# Optimizing a nanobody against an HTH cro/C1-type domain protein from Myxococcia

The target is the HTH cro/C1-type domain-containing protein from Myxococcia.

Target sequence: MTDGQGDIAIDGEKLGARLRELRLAAGLTQAELARRTGIHRPNIARVEAGRHTPSLETLARIANAIGVSTTQVLVSRES

Starting nanobody: EVQLVESGGGLVQAGGSLRLSCVASGIVDGLDFMAWYRQPPGNERDWVATIRGSRLIYADSVKGRFTVSRDNAKNTLYLQMNSLEPEDTATYYCWDPRRNIWGQGTLVTVSS

Predicted complex (target, then binder):
């Protein structure tokens, strides 16, 4: 992960955990999310594990399938 | 501005019931998309239930025993837990997915 690109660096592990939480709360298995998004299930698993940082396009597909905005997916604030 | 506060946890014997409450402050347009999670001691947080519009969704491990509901006049989300088992022992959290806000949690301990 390259920091210092002029943007706030995305914590891949926090993003992955958040996507997993959103998917589960939506009642979706990884397989069902794969079917809805056209993303192969192993790639969803890698993203959720924090082992692969998805593109904004990939995040938008996932967000749309869950029914939230990309902004809502990227909110990094802690409660 | 938005805060979530859970309450209603405690010690209960197996087979018993508890109702958890989650009071949301700073939300004026209702509790349209909310979820319950739980974290068993020493384990990761697990999804329990979701309310989204009129849709209610439950994890397989709690179906038929737990019921989620809300009272928008009181800005309160409820989790009714019946037929409790020791495996239900956990800290229970409510979550506002759109705002990514979690409550502080309420501990439920189910003794055998």
């Amino acid at each position: 992960m390259t920091d210092g690109q002029g943007d706030i660096a995305i914590d891949g592990e926090k993003l992955g955990a958040r996507l997993r939480e959103l998917r589960l709360a939506a009642g979706l298995t990884q397989a069902e999310l794969a079917r809805r998004t056209g993303i192969h299930r192993p790639n969803i698993a890698r993203v959720e594990a924090g082992r692969h940082t998805p593109s904004l396009e990939t995040l938008a597909r996932i967000a749309n399938a869950i029914g939230v905005s990309t902004t809502q997916v990227l909110v990094s604030r802690e409660s | 501005e938005v805060q979530l506060v859970e309450s209603g946890g405690g010690l209960v014997q197996a087979g018993g019931s508890l109702r958890l409450s989650c009071v949301a402050s700073g939300i004026v347009d209702g509790l349209d998309f909310m979820a319950w999670y739980r974290q068993p001691p020493g384990n990761e947080r697990d999804w329990v239930a979701t309310i989204r519009g009129s849709r209610l969704i439950y994890a397989d491990s709690v179906k038929g025993r737990f019921t989620v509901s809300r009272d928008n006049a009181k800005n309160t989300l409820y989790l009714q837990m019946n037929s409790l088992e020791p495996e239900d022992t956990a800290t229970y959290y409510c979550w506002d997915p759109r705002r990514n806000i979690w409550g502080q949690g309420t501990l439920v301990t189910v003794s055998s």

The poses and the outcomes below are all computed from modelled complexes and judged at the interface; nothing here has been measured, and whether any design really binds is unknown.

## 1. P97G

The nanobody is changed by P97G, in CDR3. What follows for predicted binding is a large impairment, so the starting design stays the best. Pro97 uses its backbone to hydrogen-bond the target's Arg18. With Gly97 the model no longer settles on a reliable placement, so that bond can't be counted on. Glycine is the most flexible residue, and a looser loop may hold this backbone contact less well.

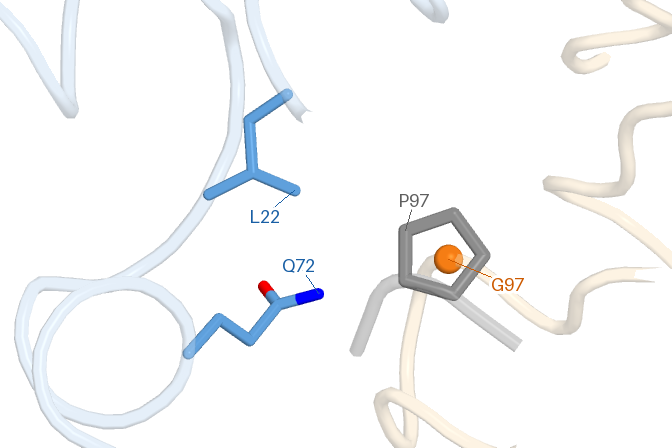
Close-up of P97G near the target's Leu22 and Gln72, with the old side chain in gray, the new one in orange and the target's residues in blue. Throughout, dashed lines are the polar contacts of just the one model drawn; a bond that most other predictions lack is treated as absent in the text.

## 2. R98S

R98S, one residue further along CDR3, is predicted to be strongly affinity-reducing, and it is dropped. In the best design so far, Arg98 lies against the target's Gln72. Ser98 gives no dependable pose in which to look for a replacement contact. The likely reason is size: serine is much shorter than arginine and offers far less surface to Gln72.

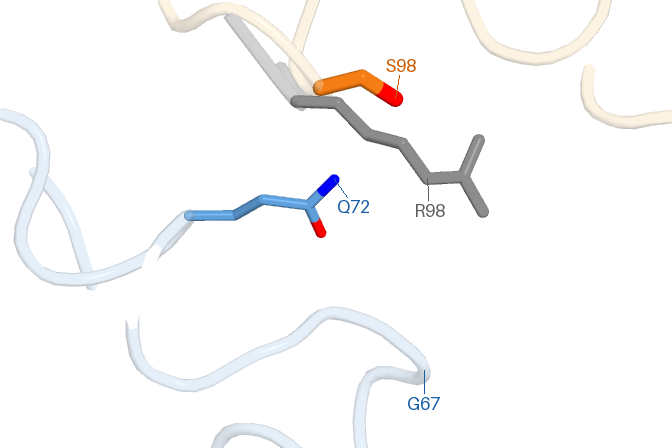
Close-up of R98S, laid onto the earlier design's pose, with the target's Gly67 and Gln72.

## 3. N100Y

Relative to the best design so far, N100Y makes the modelled interaction with the target much weaker. The substitution is not kept. Asn100 is a busy CDR3 residue: its side chain hydrogen-bonds the target's Arg18 and the backbone of Val75, and it also packs against Arg18. The model can't place the Tyr100 version with confidence. Tyrosine is bulkier and lacks asparagine's amide group, which probably costs it this polar role.

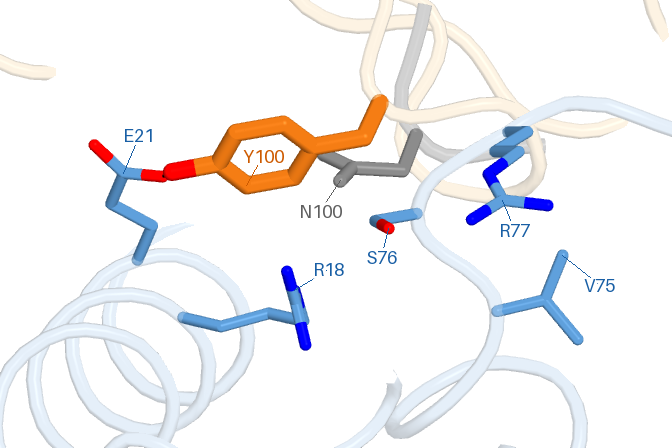
Close-up of N100Y with the target's Arg18, Glu21, Val75, Ser76 and Arg77.

## 4. N100D

N100D, at the same position, falls far short of the best design so far in predicted binding, which therefore stands. On paper it looks attractive, since aspartate is nearly the same size as asparagine and its negative charge should suit the target's Arg18. Yet no trustworthy pose comes out. Asp100 also lacks the amide, so a plausible inference is that charge attraction alone doesn't replace what Asn100 does with both Arg18 and the backbone of Val75.

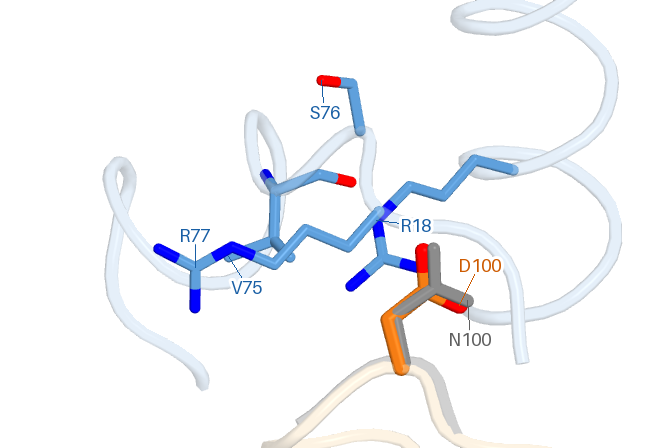
Close-up of N100D, laid onto the earlier design's pose, with the target's Arg18, Val75, Ser76 and Arg77.

## 5. W95D

The nanobody is changed by W95D, in CDR3, and the expected result is a severe loss of binding. The best design so far is unchanged. Trp95 covers the target's Glu21, Leu22 and Ala25 with one broad aromatic side chain. Asp95 leaves the model without a clear binding pose. Aspartate is small and charged, so it probably can't cover the same nonpolar surface.

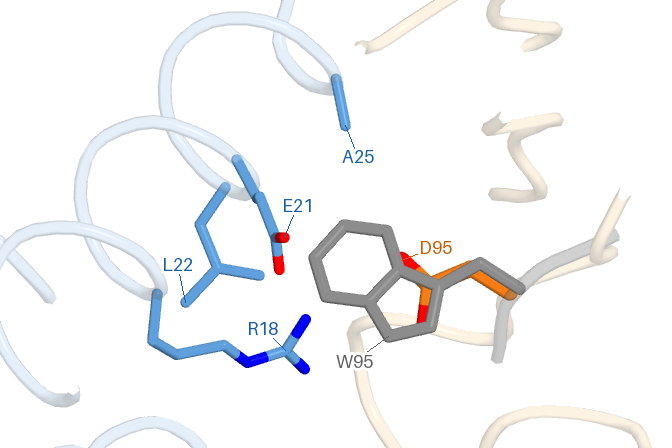
Close-up of W95D with the target's Arg18, Glu21, Leu22 and Ala25.

## 6. A35Y, I57F and W95Y

This triple substitution, A35Y in CDR1, I57F in CDR2 and W95Y in CDR3, is predicted to be strongly affinity-reducing, and none of it is carried forward. Before the change, Ala35 makes only slight contact with the target's Ala25, Ile57 packs on Gly27, and Trp95 covers Glu21, Leu22 and Ala25. Afterwards the pose is too uncertain to read. All three side chains change size at once, so the blame can't be assigned to any one of them.

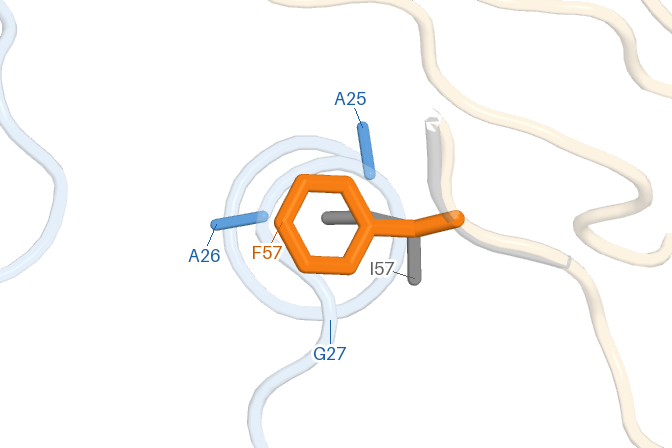
Close-up of I57F, laid onto the earlier design's pose, with the target's Ala25, Ala26 and Gly27.

## 7. D29S, G30S and P97G

Together, D29S and G30S in CDR1 and P97G in CDR3 make the modelled interaction much weaker than in the best design so far, which is retained. Asp29 and Gly30 have no steady contact with the target, while Pro97 supplies the backbone hydrogen bond to Arg18. The new pose isn't reliable. P97G alone does similar damage in design 1, so it may be enough to explain this result, though the two serines aren't tested separately.

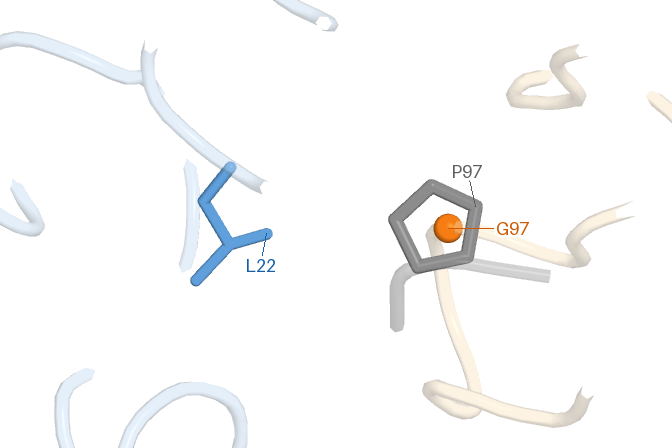
Close-up of P97G, laid onto the earlier design's pose, with the target's Leu22.

## 8. F33M, I57D and R98Y

F33M in CDR1, I57D in CDR2 and R98Y in CDR3 together come out far behind the best design so far in predicted binding, and all three are discarded. Phe33 grazes the target's Ala25 and Val68, Ile57 packs on Gly27, and Arg98 lies against Gln72. The variant has no well-defined pose. An acid in place of Ile57 and the loss of Arg98's charge are both plausible problems, but this design can't separate them.

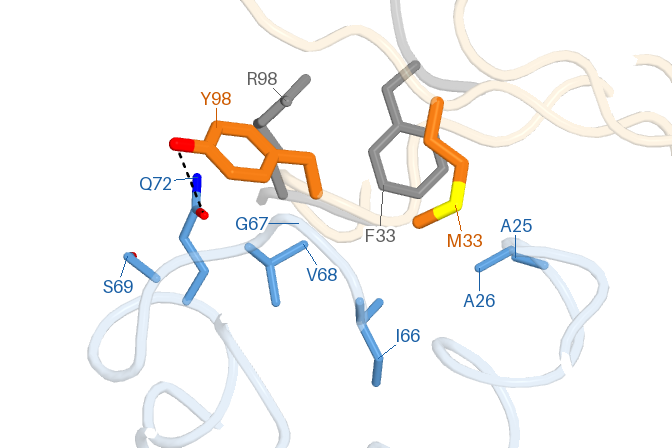
Close-up of R98Y and F33M with the target's Ala25, Ala26, Ile66, Gly67, Val68, Ser69 and Gln72.

## 9. I57E

The nanobody is changed by I57E, in CDR2. The computed consequence for binding is a large impairment, and Ile57 is kept. Ile57 is a greasy side chain resting on the target's Gly27, beside small nonpolar residues. With Glu57, the model loses its grip on how the two proteins meet. The probable reason is polarity: a charged group pays a price for sitting where a nonpolar one fits.

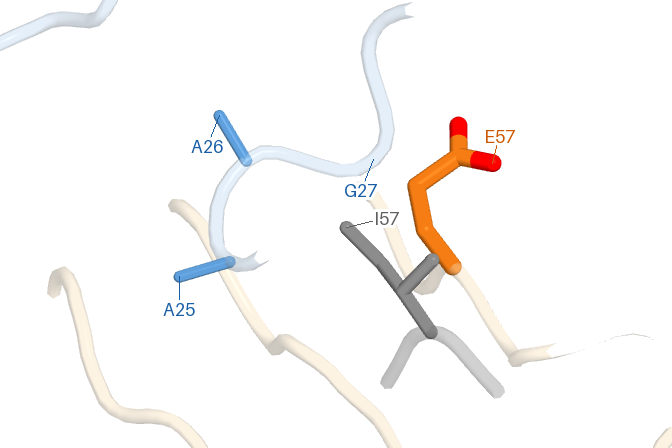
Close-up of I57E with the target's Ala25, Ala26 and Gly27.

## 10. I57T

I57T, a milder change at the same place, is also predicted to be strongly affinity-reducing. The best design so far remains in place. Threonine is branched like isoleucine but smaller, and it swaps some greasy surface for a hydroxyl. Ile57's packing on the target's Gly27 can't be confirmed for Thr57, because the pose is uncertain. As with I57E, lost nonpolar surface is the simplest explanation, and here no charge is involved.

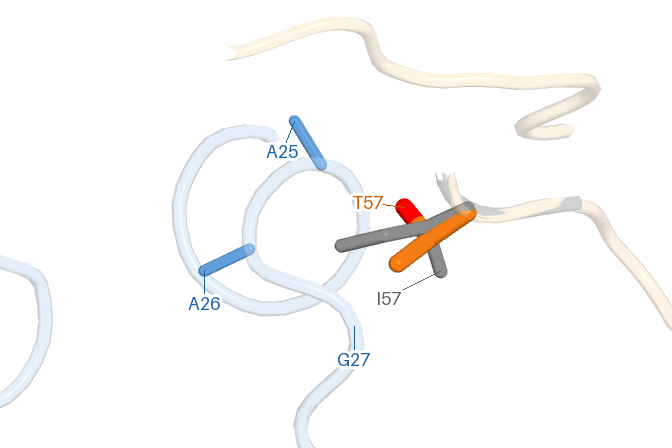
Close-up of I57T, laid onto the earlier design's pose, with the target's Ala25, Ala26 and Gly27.

## 11. R55S

Relative to the best design so far, R55S in CDR2 makes the predicted interaction much weaker, so Arg55 stays. This is surprising from the contacts alone: Arg55 only brushes the target's Ala26, and the Ser55 version has no firm pose to compare. Serine removes both length and positive charge, but the contacts don't show why that should matter so much.

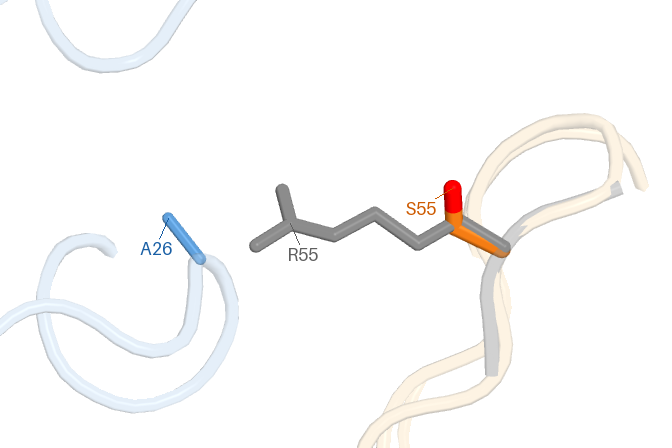
Close-up of R55S, laid onto the earlier design's pose, with the target's Ala26.

## 12. T50S

T50S, in CDR2, outperforms the best design so far in predicted binding by a clear margin, and it is carried forward. Ser50 keeps what Thr50 does: its side chain hydrogen-bonds the backbone of the target's Ala25 and packs on that residue. Elsewhere, Phe33 now packs on Ala26, while Arg52 loses its hydrogen bond to the backbone of Gly67. Serine keeps the hydroxyl and drops a methyl group, which may let the surfaces settle together better.

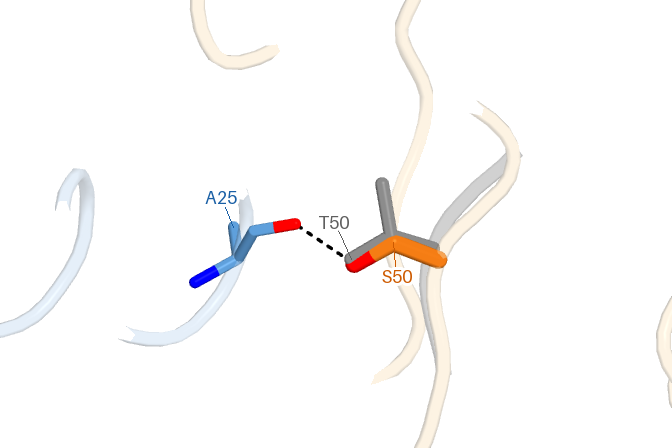
Close-up of T50S with the target's Ala25.

## 13. P97A

The nanobody, now with Ser50, is changed by P97A. A large enhancement of binding is predicted, and Ala97 joins the best design so far. The backbone hydrogen bond from position 97 to the target's Arg18 survives, and the neighboring Arg98 gains a hydrogen bond to Gln72. Alanine is less rigid than proline but less flexible than glycine, a middle ground that may suit this stretch of loop.

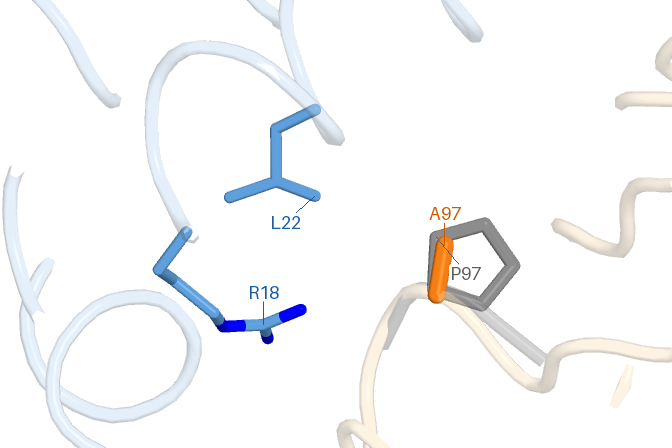
Close-up of P97A with the target's Arg18 and Leu22.

## 14. W95D

W95D, now tried alongside Ser50 and Ala97, is again predicted to be strongly affinity-reducing, and Trp95 is kept. The tryptophan still covers the target's Glu21, Leu22 and Ala25 in the improved design, and Asp95 again leaves no pose worth interpreting. The new background doesn't rescue the substitution, which fits the idea that a small acid can't stand in for a broad aromatic surface.

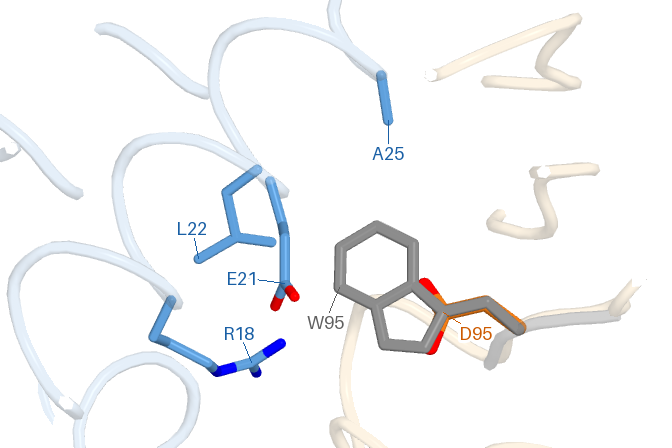
Close-up of W95D, laid onto the earlier design's pose, with the target's Arg18, Glu21, Leu22 and Ala25.

## 15. W95Q

Relative to the best design so far, W95Q makes the modelled interaction much weaker, and it is rejected. Glutamine is longer than aspartate and carries no charge, so this is a useful comparison. The model still can't place the complex confidently. Negative charge is therefore not needed to cause the failure at position 95; losing tryptophan's large aromatic face over Glu21, Leu22 and Ala25 is the likelier common cause.

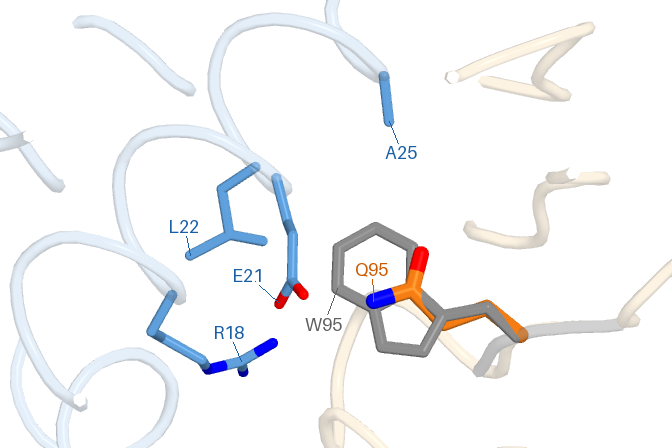
Close-up of W95Q, laid onto the earlier design's pose, with the target's Arg18, Glu21, Leu22 and Ala25.

## 16. D29S, G30S and R99G

D29S and G30S in CDR1, combined with R99G in CDR3, clearly outperform the best design so far in predicted binding, and all three are carried forward. The contacts don't explain the gain. Positions 29 and 30 have no steady contact with the target before or after, and position 99 only grazes Val75 and Ser76 in both versions. Ile57 even loses its packing on Gly27. Since the three arrive together, none can be credited alone.

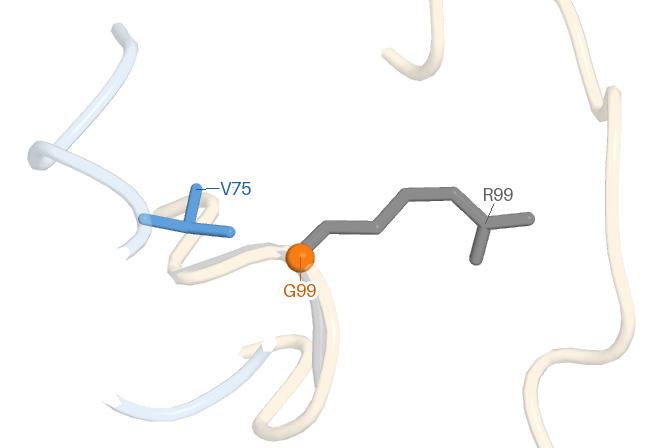
Close-up of R99G with the target's Val75.

## 17. F33Y, I57L and I101V

The nanobody is changed by F33Y in CDR1, I57L in CDR2 and I101V in CDR3, and a large impairment of binding is predicted. The best design so far is left as it was. There, Phe33 packs on the target's Ala25, Ala26 and Val68, Ile57 on Ala26, and Ile101 on Glu78. None of these contacts can be traced in the variant's unreliable pose. Each swap looks conservative, but the design doesn't show which one does the harm.

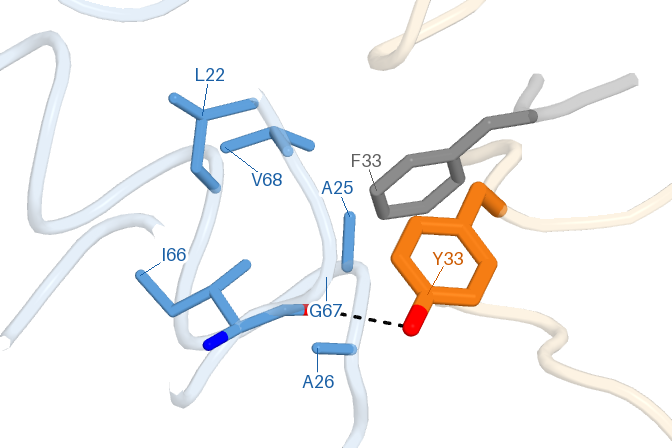
Close-up of F33Y with the target's Leu22, Ala25, Ala26, Ile66, Gly67 and Val68.

## 18. F33L

F33L, this time on its own, is predicted to be strongly affinity-reducing, so Phe33 remains. Leucine is greasy too, but it is smaller and has no aromatic ring. The model finds no secure pose for it against Ala25, Ala26 and Val68 of the target. The inference is that nonpolar character alone isn't enough here, and that the flat ring matters.

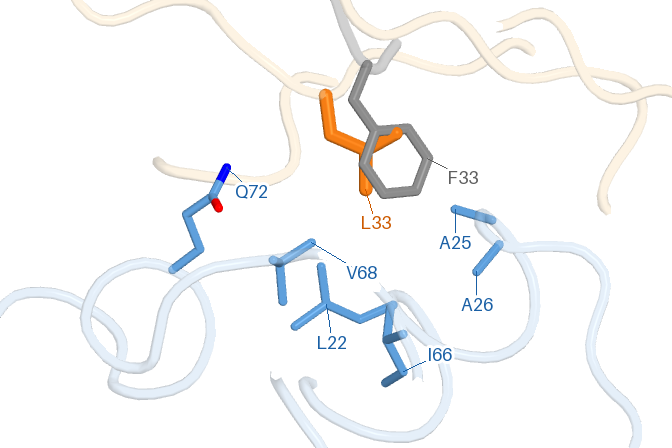
Close-up of F33L with the target's Leu22, Ala25, Ala26, Ile66, Val68 and Gln72.

## 19. A97R

Relative to the best design so far, A97R makes the expected interaction with the target much weaker, and Ala97 is kept. Position 97 meets the target's Arg18 through its backbone, and with Arg97 that contact can no longer be placed with confidence. The new side chain is long and positively charged, so repulsion from Arg18 is a reasonable suspect.

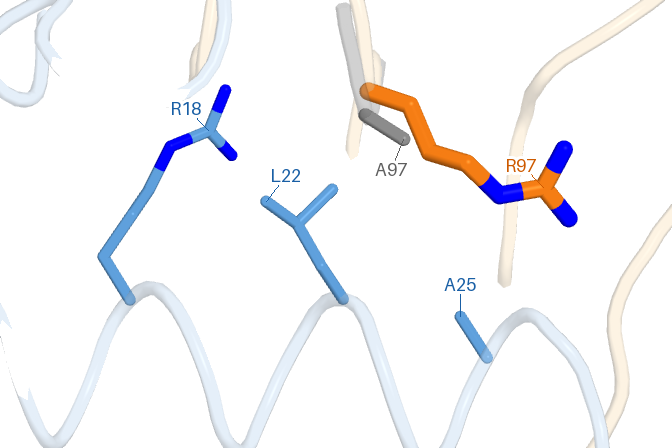
Close-up of A97R, laid onto the earlier design's pose, with the target's Arg18, Leu22 and Ala25.

## The overall best design

The overall best is the design that carries D29S, G30S, T50S, P97A and R99G. It is predicted to bind far better than the starting nanobody, with a confident modelled interface.

Final nanobody: EVQLVESGGGLVQAGGSLRLSCVASGIVSSLDFMAWYRQPPGNERDWVASIRGSRLIYADSVKGRFTVSRDNAKNTLYLQMNSLEPEDTATYYCWDARGNIWGQGTLVTVSS

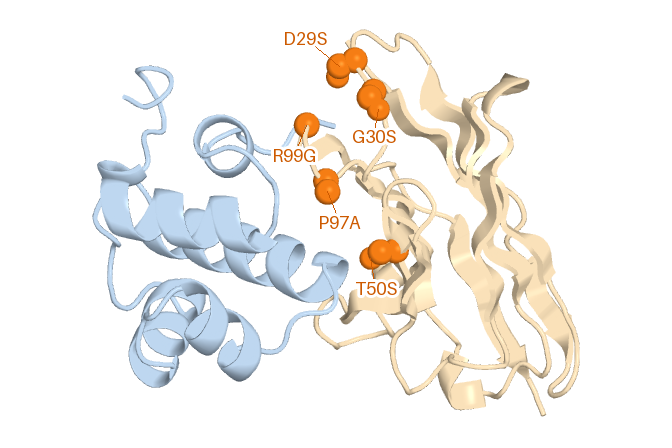
The whole final complex, with the target in pale blue, the nanobody in pale orange and the side chains that differ from the start as orange spheres.

## What this target wants from a binder

The predictions favor a broad aromatic residue at position 95, lying over the target's Glu21, Leu22 and Ala25. Aspartate and glutamine both fail there, and tyrosine fails as part of a combination. Position 33 favors phenylalanine against Ala25, Ala26 and Val68: leucine fails alone, while tyrosine and methionine fail only in company. Position 57 favors isoleucine beside Ala26 and Gly27. Glutamate and threonine are poor choices, and the doubts about leucine, phenylalanine and aspartate come from combinations.

Polar contacts need more precise matches. Asparagine at position 100 serves Arg18 and the backbone of Val75, and neither tyrosine nor aspartate replaces it. A small hydroxyl residue suits position 50, with serine favored over threonine for bonding the backbone of Ala25. Arginine at position 98 reaches Gln72, and serine is too short a substitute. Arginine at position 55 is also worth keeping, though the contacts don't say why.

At position 97 the backbone does the work on Arg18, and alanine is favored over proline, glycine and arginine. Serines at 29 and 30 with glycine at 99 help as a set, with the individual shares unknown.

Above all, the predictions advise against trimming the aromatic residues, putting charge or polarity where Ile57 sits, or adding positive charge beside Arg18.